Client: How does this starting design sit on its target? It is a 92-residue minibinder against a DUF6415 family natural product biosynthesis protein from an unclassified Streptomyces.

Target sequence, possibly a single domain: MSSTRADLNTGTALVTKVLVPYNQKPGEGEIAGLVDALLSHGEFLLADVAQVPEAAAALDDWHTLATGGPEDNPMGNWNYARGLARTIRTLHRVLVSRTGDRLAFVSRPGLPPLAPERAAGHPL

Starting binder: MRVIFGENIIRLRGTVGGETSIFYIPIYGMSAKLVEELRNIAEELRDVVVGSEVEVSEETALRIVDVVAPPEIRENAREFVRRFYARLRRRR

Predicted starting complex, target first:
Amino acid sequence: MSSTRADLNTGTALVTKVLVPYNQKPGEGEIAGLVDALLSHGEFLLADVAQVPEAAAALDDWHTLATGGPEDNPMGNWNYARGLARTIRTLHRVLVSRTGDRLAFVSRPGLPPLAPERAAGHPL
Amino acid sequence: MRVIFGENIIRLRGTVGGETSIFYIPIYGMSAKLVEELRNIAEELRDVVVGSEVEVSEETALRIVDVVAPPEIRENAREFVRRFYARLRRRR
């Protein structure tokens, strides 16, 4: 099992929770918790994406958001969380693309996303 | 106003009297179709790519907002633009 795959599943769940229709905006306290979680997850990804050319534009977006913080307006925190989530989603797609679609175990080839915390088995 | 075109966000940035305000517009990526639409808005955008930072007029900023902002935040983004230029006009 690669801890990266389990962590990507956790990040995907977080992104899905944030990227709901705009009118399903949570309360400000919940948004703050989501922002903290998104920032923590993005920092976790940085070592994996830092030298990946395909991630460069999304990494720039990440650093812009992480250093700039939310804007002070009625939608500022929600837009910030959504920007973080979209950026993380792009980083996830880059990481998944680089590791290819070879799984460490072969229980049902061709249906990879539901794989459990699958083992580390991809090449370096 | 400066508009910064990222992959996943577009940033509206206004500075008046040394004070900077920002509005983030989350997008689903800077697709080729979106780039083409942006390039058709104004001459200062004809070379826009991911990473571009462009100084634009109030009219052009509002057109950018209408193209890129989701309907749910479009009026908020337009109001941000209008308020910036109103403040700019009051400072002489």
């Amino acid at each position: 099992m690669s801890s990266t795959r389990a962590d990507l599943n956790t990040g995907t769940a977080l992104v899905t929770k944030v990227l709901v229709p705009y009118n399903q905006k949570p309360g400000e306290g919940e948004i703050a918790g989501l922002v903290d979680a998104l920032l923590s997850h993005g920092e976790f990804l940085l070592a994996d994406v830092a030298q990946v050319p395909e991630a460069a534009a999304a990494l720039d977006d990440w650093h812009t958001l992480a250093t700039g913080g939310p804007e002070d307006n009625p939608m500022g925190n929600w837009n910030y969380a959504r920007g973080l989530a979209r950026t993380i989603r792009t980083l996830h797609r880059v990481l998944v693309s680089r590791t290819g679609d070879r799984l460490a175990f072969v229980s049902r080839p061709g249906l990879p996303p539901l794989a459990p915390e699958r083992a580390a088995g991809h090449p370096l | 106003m400066r508009v910064i075109f990222g992959e996943n966000i577009i940033r509206l940035r206004g500075t008046v009297g040394g004070e900077t305000s920002i509005f983030y517009i989350p997008i689903y990526g800077m697709s080729a179709k979106l780039v083409e639409e942006l390039r058709n808005i104004a001459e200062e955008l004809r070379d826009v790519v991911v990473g571009s930072e462009v100084e634009v007029s109030e009219e052009t900023a509002l057109r950018i907002v209408d193209v890129v902002a989701p309907p749910e935040i479009r009026e908020n983004a337009r109001e941000f633009v209008r308020r910036f230029y109103a403040r700019l006009r009051r400072r002489r």

Consultant: All structures and outcomes here are model predictions, untested by experiment. The binder's second and third strands and neighbouring loops lie against target helices carrying D61, T64, L65, G83 and R86. Binder N8 hydrogen-bonds to target D61 and T90, while binder Y24 rests among target L65, P70 and Y80. Binder P70, E72 and I73, around the start of its third helix, meet target Y22. We compare each mutant with the template, meaning the best design so far.

Client: In the binder's third strand, F23 touches target N73, and P26 touches target G83 and R86. Is the F23Y, P26T mutant expected to keep, gain or lose binding?

Consultant: It is likely to lose a great deal, and no reliable pose emerges. Both changes add hydroxyls, which may suit these packing sites poorly, but their effects cannot be separated.

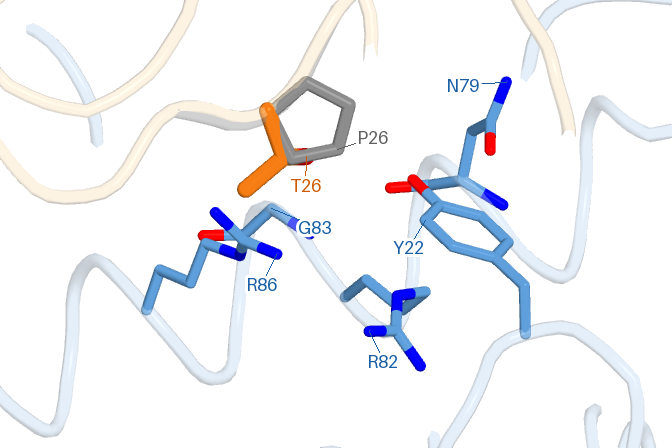
P26T laid onto the earlier pose near target N79, G83 and R86, with the old side chain gray, the new orange and target residues blue. These views use one predicted model apiece and draw its polar contacts as dashes; the discussion ignores those that don't recur across predictions.

Client: Binder loop residue N8 hydrogen-bonds to target D61 and T90. What does N8D, with F23W and P26H at those same strand sites, do to predicted affinity?

Consultant: It lowers it, leaving the placement uncertain. Aspartate would bring negative charge beside target D61, and the larger rings may crowd the interface.

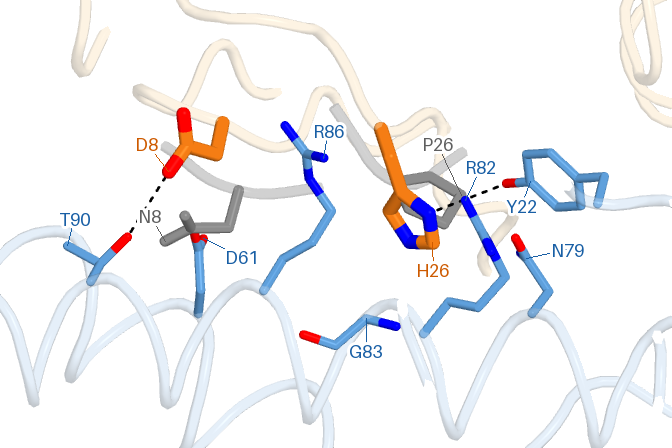
P26H and N8D with target D61, N79, R86 and T90.

Client: Binder V50, in a loop, grazes target A57. Is V50I predicted to outperform the template?

Consultant: No, they perform alike. Isoleucine also only brushes A57, so the extra carbon seems to add little. We keep valine.

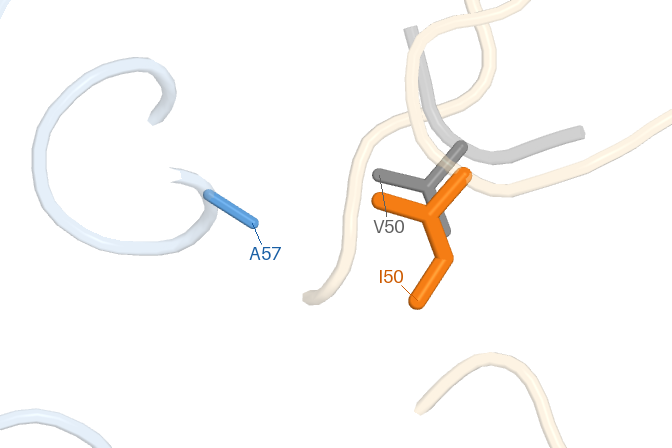
V50I beside target A57.

Client: The binder's own P70, in a loop, rests against target Y22. How would P70R fare against the template?

Consultant: Likely far worse, with no dependable pose. A flexible, charged arginine probably cannot replace proline's compact fit against the aromatic ring, or its restraint on the loop.

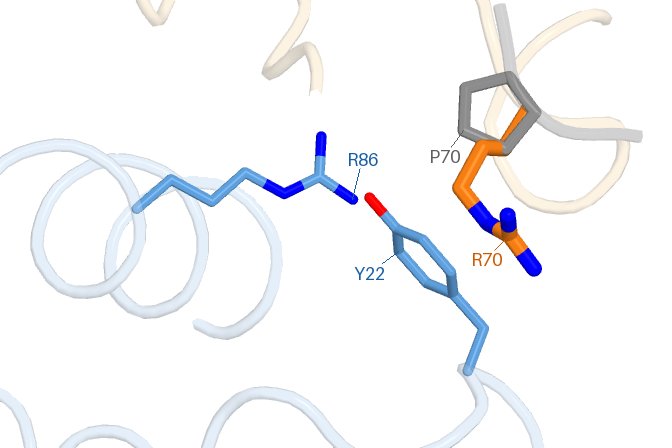
Binder P70R with target Y22 and R86.

Client: After the binder's third strand, I27 hydrogen-bonds through its backbone to target R86, and Y28 leans on that arginine. Should I27V and Y28E, with V50I again near target A57, keep, gain or lose predicted binding?

Consultant: They are likely to keep it. Valine retains the backbone bond, glutamate forms a salt bridge with R86, and I50 still grazes A57. The charge pair may merely compensate for lost aromatic packing. The template stands.

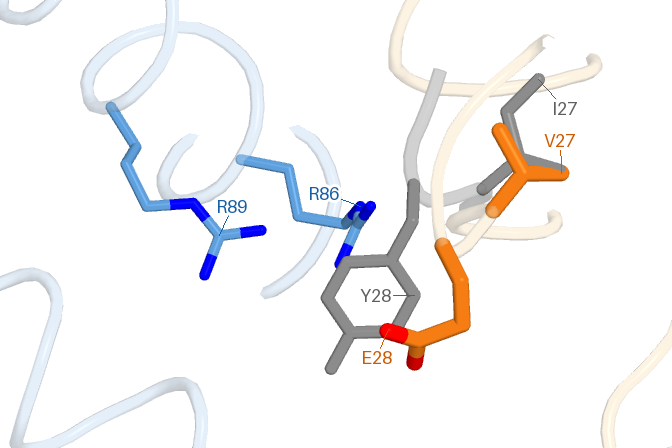
Y28E and I27V with target R86 and R89.

Client: Binder Y28 lies against target R86, while its loop neighbour G29 has no lasting contact. What do Y28P and G29P do to computed affinity?

Consultant: They raise it greatly, and this mutant becomes the template. P28 only brushes target R86 and P29 target T90, while binder E7 gains a hydrogen bond to the backbone of target A58. With so little direct contact, I suspect the prolines stiffen the loop in a useful shape, though neither can take sole credit.

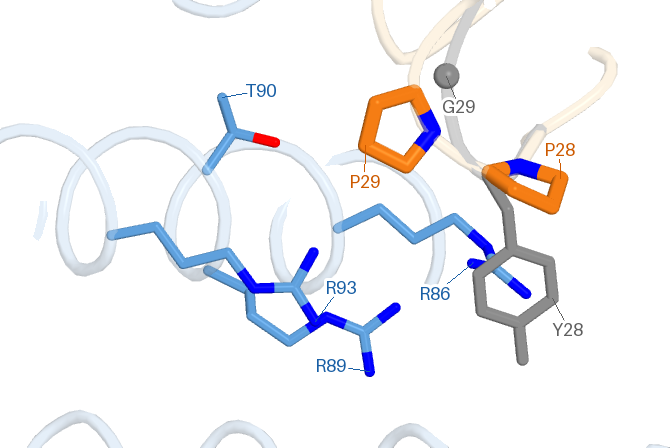
Y28P and G29P with target R86, T90 and R93.

Client: Binder I27 now just grazes target R86, and I73, in the third helix, sits against target Y22. Is I27Q with I73N predicted to outperform the template?

Consultant: No, it underperforms badly. Q27 still grazes R86, while the new asparagine touches Y22 and hydrogen-bonds to target Y22 and N79. Those bonds may not repay the cost of stripping water from an amide where a hydrophobic side chain sat, although I27Q could also contribute.

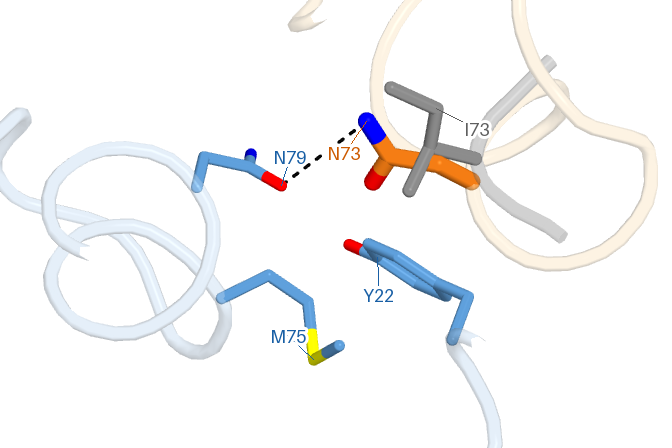
Binder I73N with target Y22, M75 and N79.

Client: Binder M30 follows the two prolines and has no persistent target contact. How would M30P fare?

Consultant: Likely much worse than the template. Proline makes no lasting contact either, so contacts do not explain this. Another proline may distort the loop.

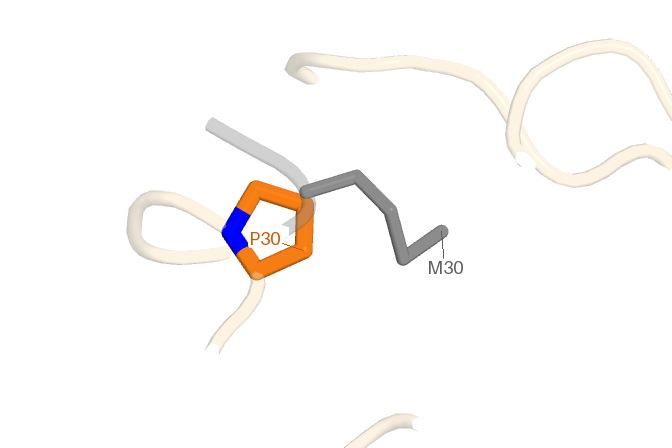
M30P, with no target residue close enough to draw.

Client: Binder loop residue E7 touches target A57 and hydrogen-bonds to A58 and D61. In the third helix, E72 meets target Y22 and N76 grazes target M75. Is the E7D, E72F, N76W mutant expected to keep, gain or lose binding?

Consultant: It is likely to gain, and becomes the template. F72 covers target Y22, N23 and M75, W76 lies on target P74 and M75, and binder P28 settles against target R86. D7 keeps the A57 contact and backbone bond to D61, but loses the A58 bond and puts like charges close together. Aromatic packing on this largely nonpolar patch plausibly drives the gain, though no change is isolated.

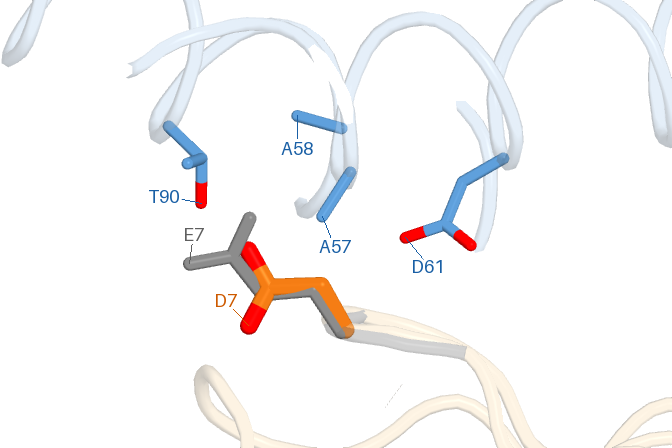
E7D with target A57, A58, D61 and T90.

Client: On the binder's strands, R11 touches target T64, F23 now meets target E71 and N73, and P26 meets target N79, R82 and G83. What do R11F, F23M and P26Q do to predicted affinity?

Consultant: They lower it sharply. F11 spreads over target D61, T64 and L65, and M23 retains only E71. Q26 hydrogen-bonds to target Y22 and N79 and touches R82 and R86, while binder I27 regains its backbone bond to R86. However, binder N8 loses a hydrogen bond to D61 and its packing on target R86 and T87. The new contacts may come at that anchor's expense.

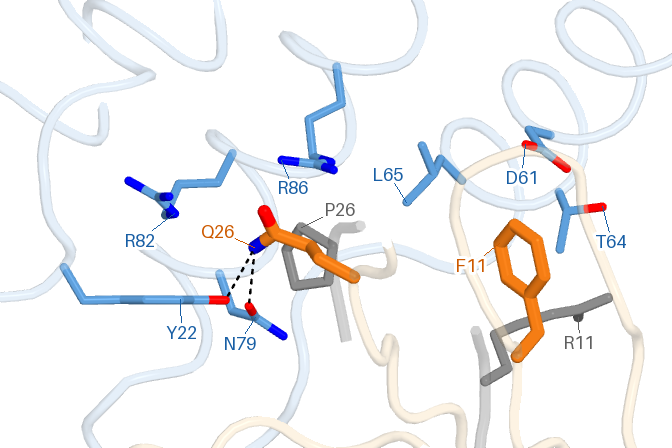
P26Q and R11F with target Y22, D61, T64 and N79.

Client: Take binder F23 alone, against target E71 and N73. Is F23L predicted to outperform the template?

Consultant: No, it underperforms. Leucine touches only E71, and binder Y24 loses contact with target P70, although binder W76 picks up target N73. Phenylalanine's particular shape probably helps seat this strand against the target loop.

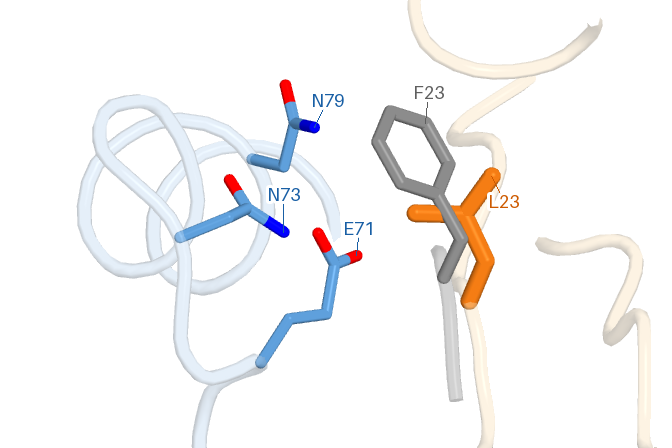
F23L with target E71, N73 and N79.

Client: Binder N8 bonds to target D61 and T90, P26 lies by target G83, and I73 meets target Y22. How would N8D, P26N and I73A fare together?

Consultant: Likely far worse than the template, with no convincing pose. Charge repulsion, a lost proline ring and reduced hydrophobic contact could each contribute.

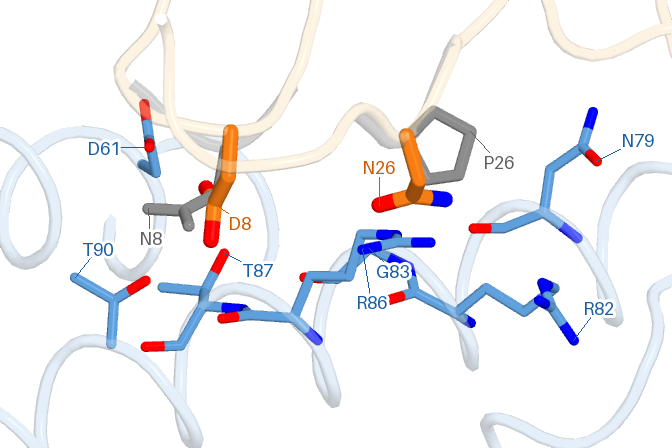
N8D and P26N laid onto the earlier pose near target D61, G83, R86 and T90.

Client: Now pair N8D, at that same site, with F72E, replacing the binder ring that covers target Y22, N23 and M75. Is this mutant expected to keep, gain or lose binding?

Consultant: It is likely to lose heavily, and its position is unresolved. Earlier templates tolerated glutamate at 72, so suspicion falls on placing aspartate beside target D61, though losing the ring may matter too.

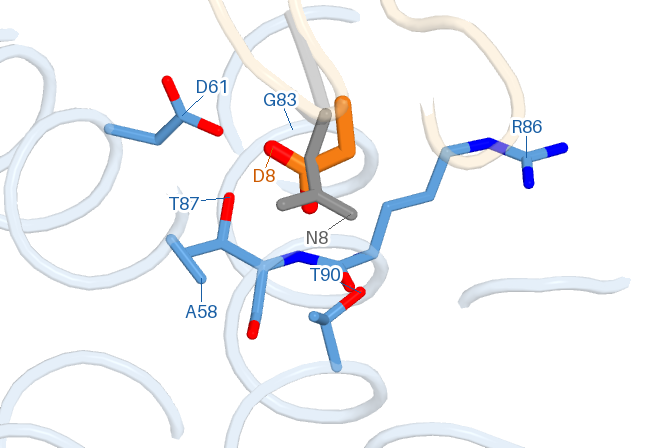
N8D laid onto the earlier pose near target D61, R86 and T90.

Client: Binder I4, in the first strand, has no consistent target contact. What does I4L do to computed affinity?

Consultant: It raises it, so we carry L4 into the template. Leucine reaches target T64, although binder Y24 loses some packing against target E71. Branching farther from the backbone probably lets the same atoms reach the target helix.

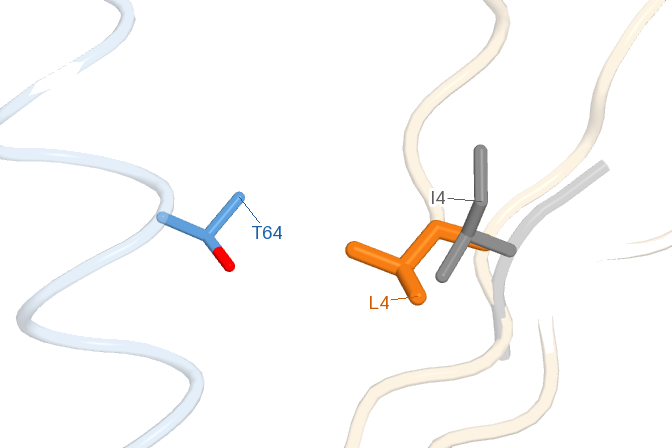
I4L beside target T64.

Client: Binder I9, in the second strand, nestles among target D61, T64, L65 and G83. Is I9V predicted to outperform the template?

Consultant: No, it underperforms by a wide margin and yields no trustworthy pose. Only one carbon is removed, which suggests this spot between helices needs filling closely.

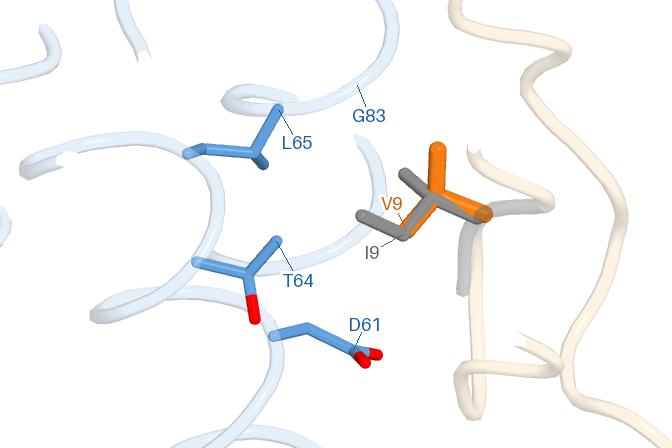
I9V laid onto the earlier pose among target D61, T64, L65 and G83.

Client: Binder I22, in the third strand, grazes target G68 and E71. P26 rests on target N79, R82 and G83, and F72 on target Y22, N23 and M75. How would I22Y, P26W and F72V fare?

Consultant: Likely far worse than the template, without a credible pose. Tryptophan may be too bulky against the helix and valine too small for its patch, but the blame cannot be assigned.

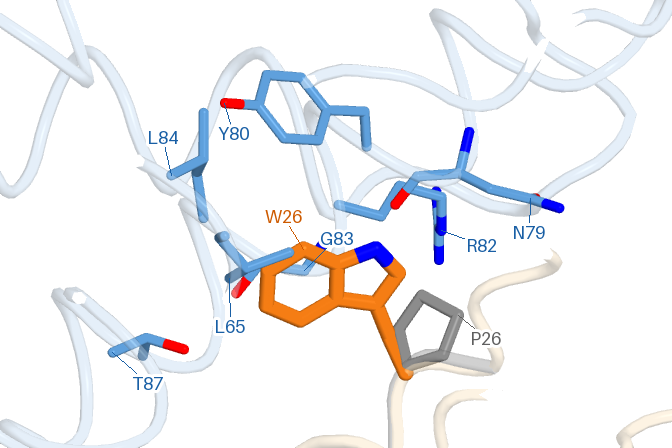
P26W laid onto the earlier pose near target N79, Y80, R82 and G83.

Client: Binder I9 sits between those helices, while Y24 touches target L65, P70 and Y80 and hydrogen-bonds to G69, E71 and N79. Is I9K with Y24F expected to keep, gain or lose binding?

Consultant: It is likely to lose a lot, and the binder adopts a different pose. K9 touches target P70 and bonds to the backbone of target N73, while F24 meets target P70 and D72. Lysine probably suits the original snug site poorly, and phenylalanine lacks the hydroxyl that bonded to G69.

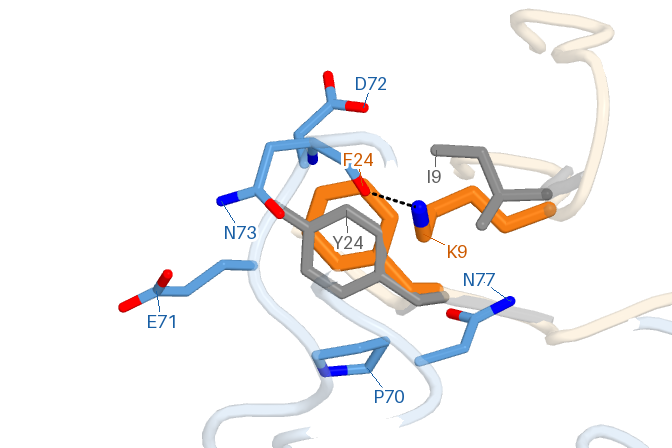
Y24F and I9K, with the old binder laid onto the new pose, near target P70, D72 and N73.

Client: Which design comes out best overall?

Consultant: The template carrying I4L, E7D, Y28P, G29P, E72F and N76W. It is predicted to bind far better than the start, with a confidently modelled interface.

Final binder: MRVLFGDNIIRLRGTVGGETSIFYIPIPPMSAKLVEELRNIAEELRDVVVGSEVEVSEETALRIVDVVAPPFIREWAREFVRRFYARLRRRR

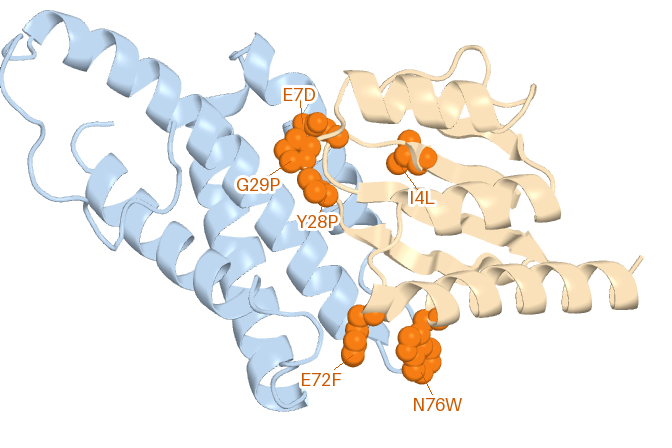
The final complex, with the target pale blue, the binder pale orange and side chains differing from the start as orange spheres.

Client: What does this target want from a binder?

Consultant: The predictions favor a neutral amide at binder position 8, bonding to target D61 and T90, and isoleucine at 9, between the helices. Leucine at 4 adds contact with target T64. Along the third strand, they favor F23 against the target loop, Y24 with its hydroxyl, and compact P26 near target G83, followed by prolines at 28 and 29.

Around target Y22, P74 and M75, they favor nonpolar surfaces: binder P70 and I73, with aromatic rings at 72 and 76. The evidence is clearest for binder positions 4, 9, 23 and 70, each changed alone; the other preferences rest on combined changes.

The predictions argue against shrinking binder I9, or putting aspartate at 8, proline at 30 or arginine at 70. They also caution against trading close packing for polar contacts, since an added hydrogen bond or salt bridge does not ensure better predicted binding.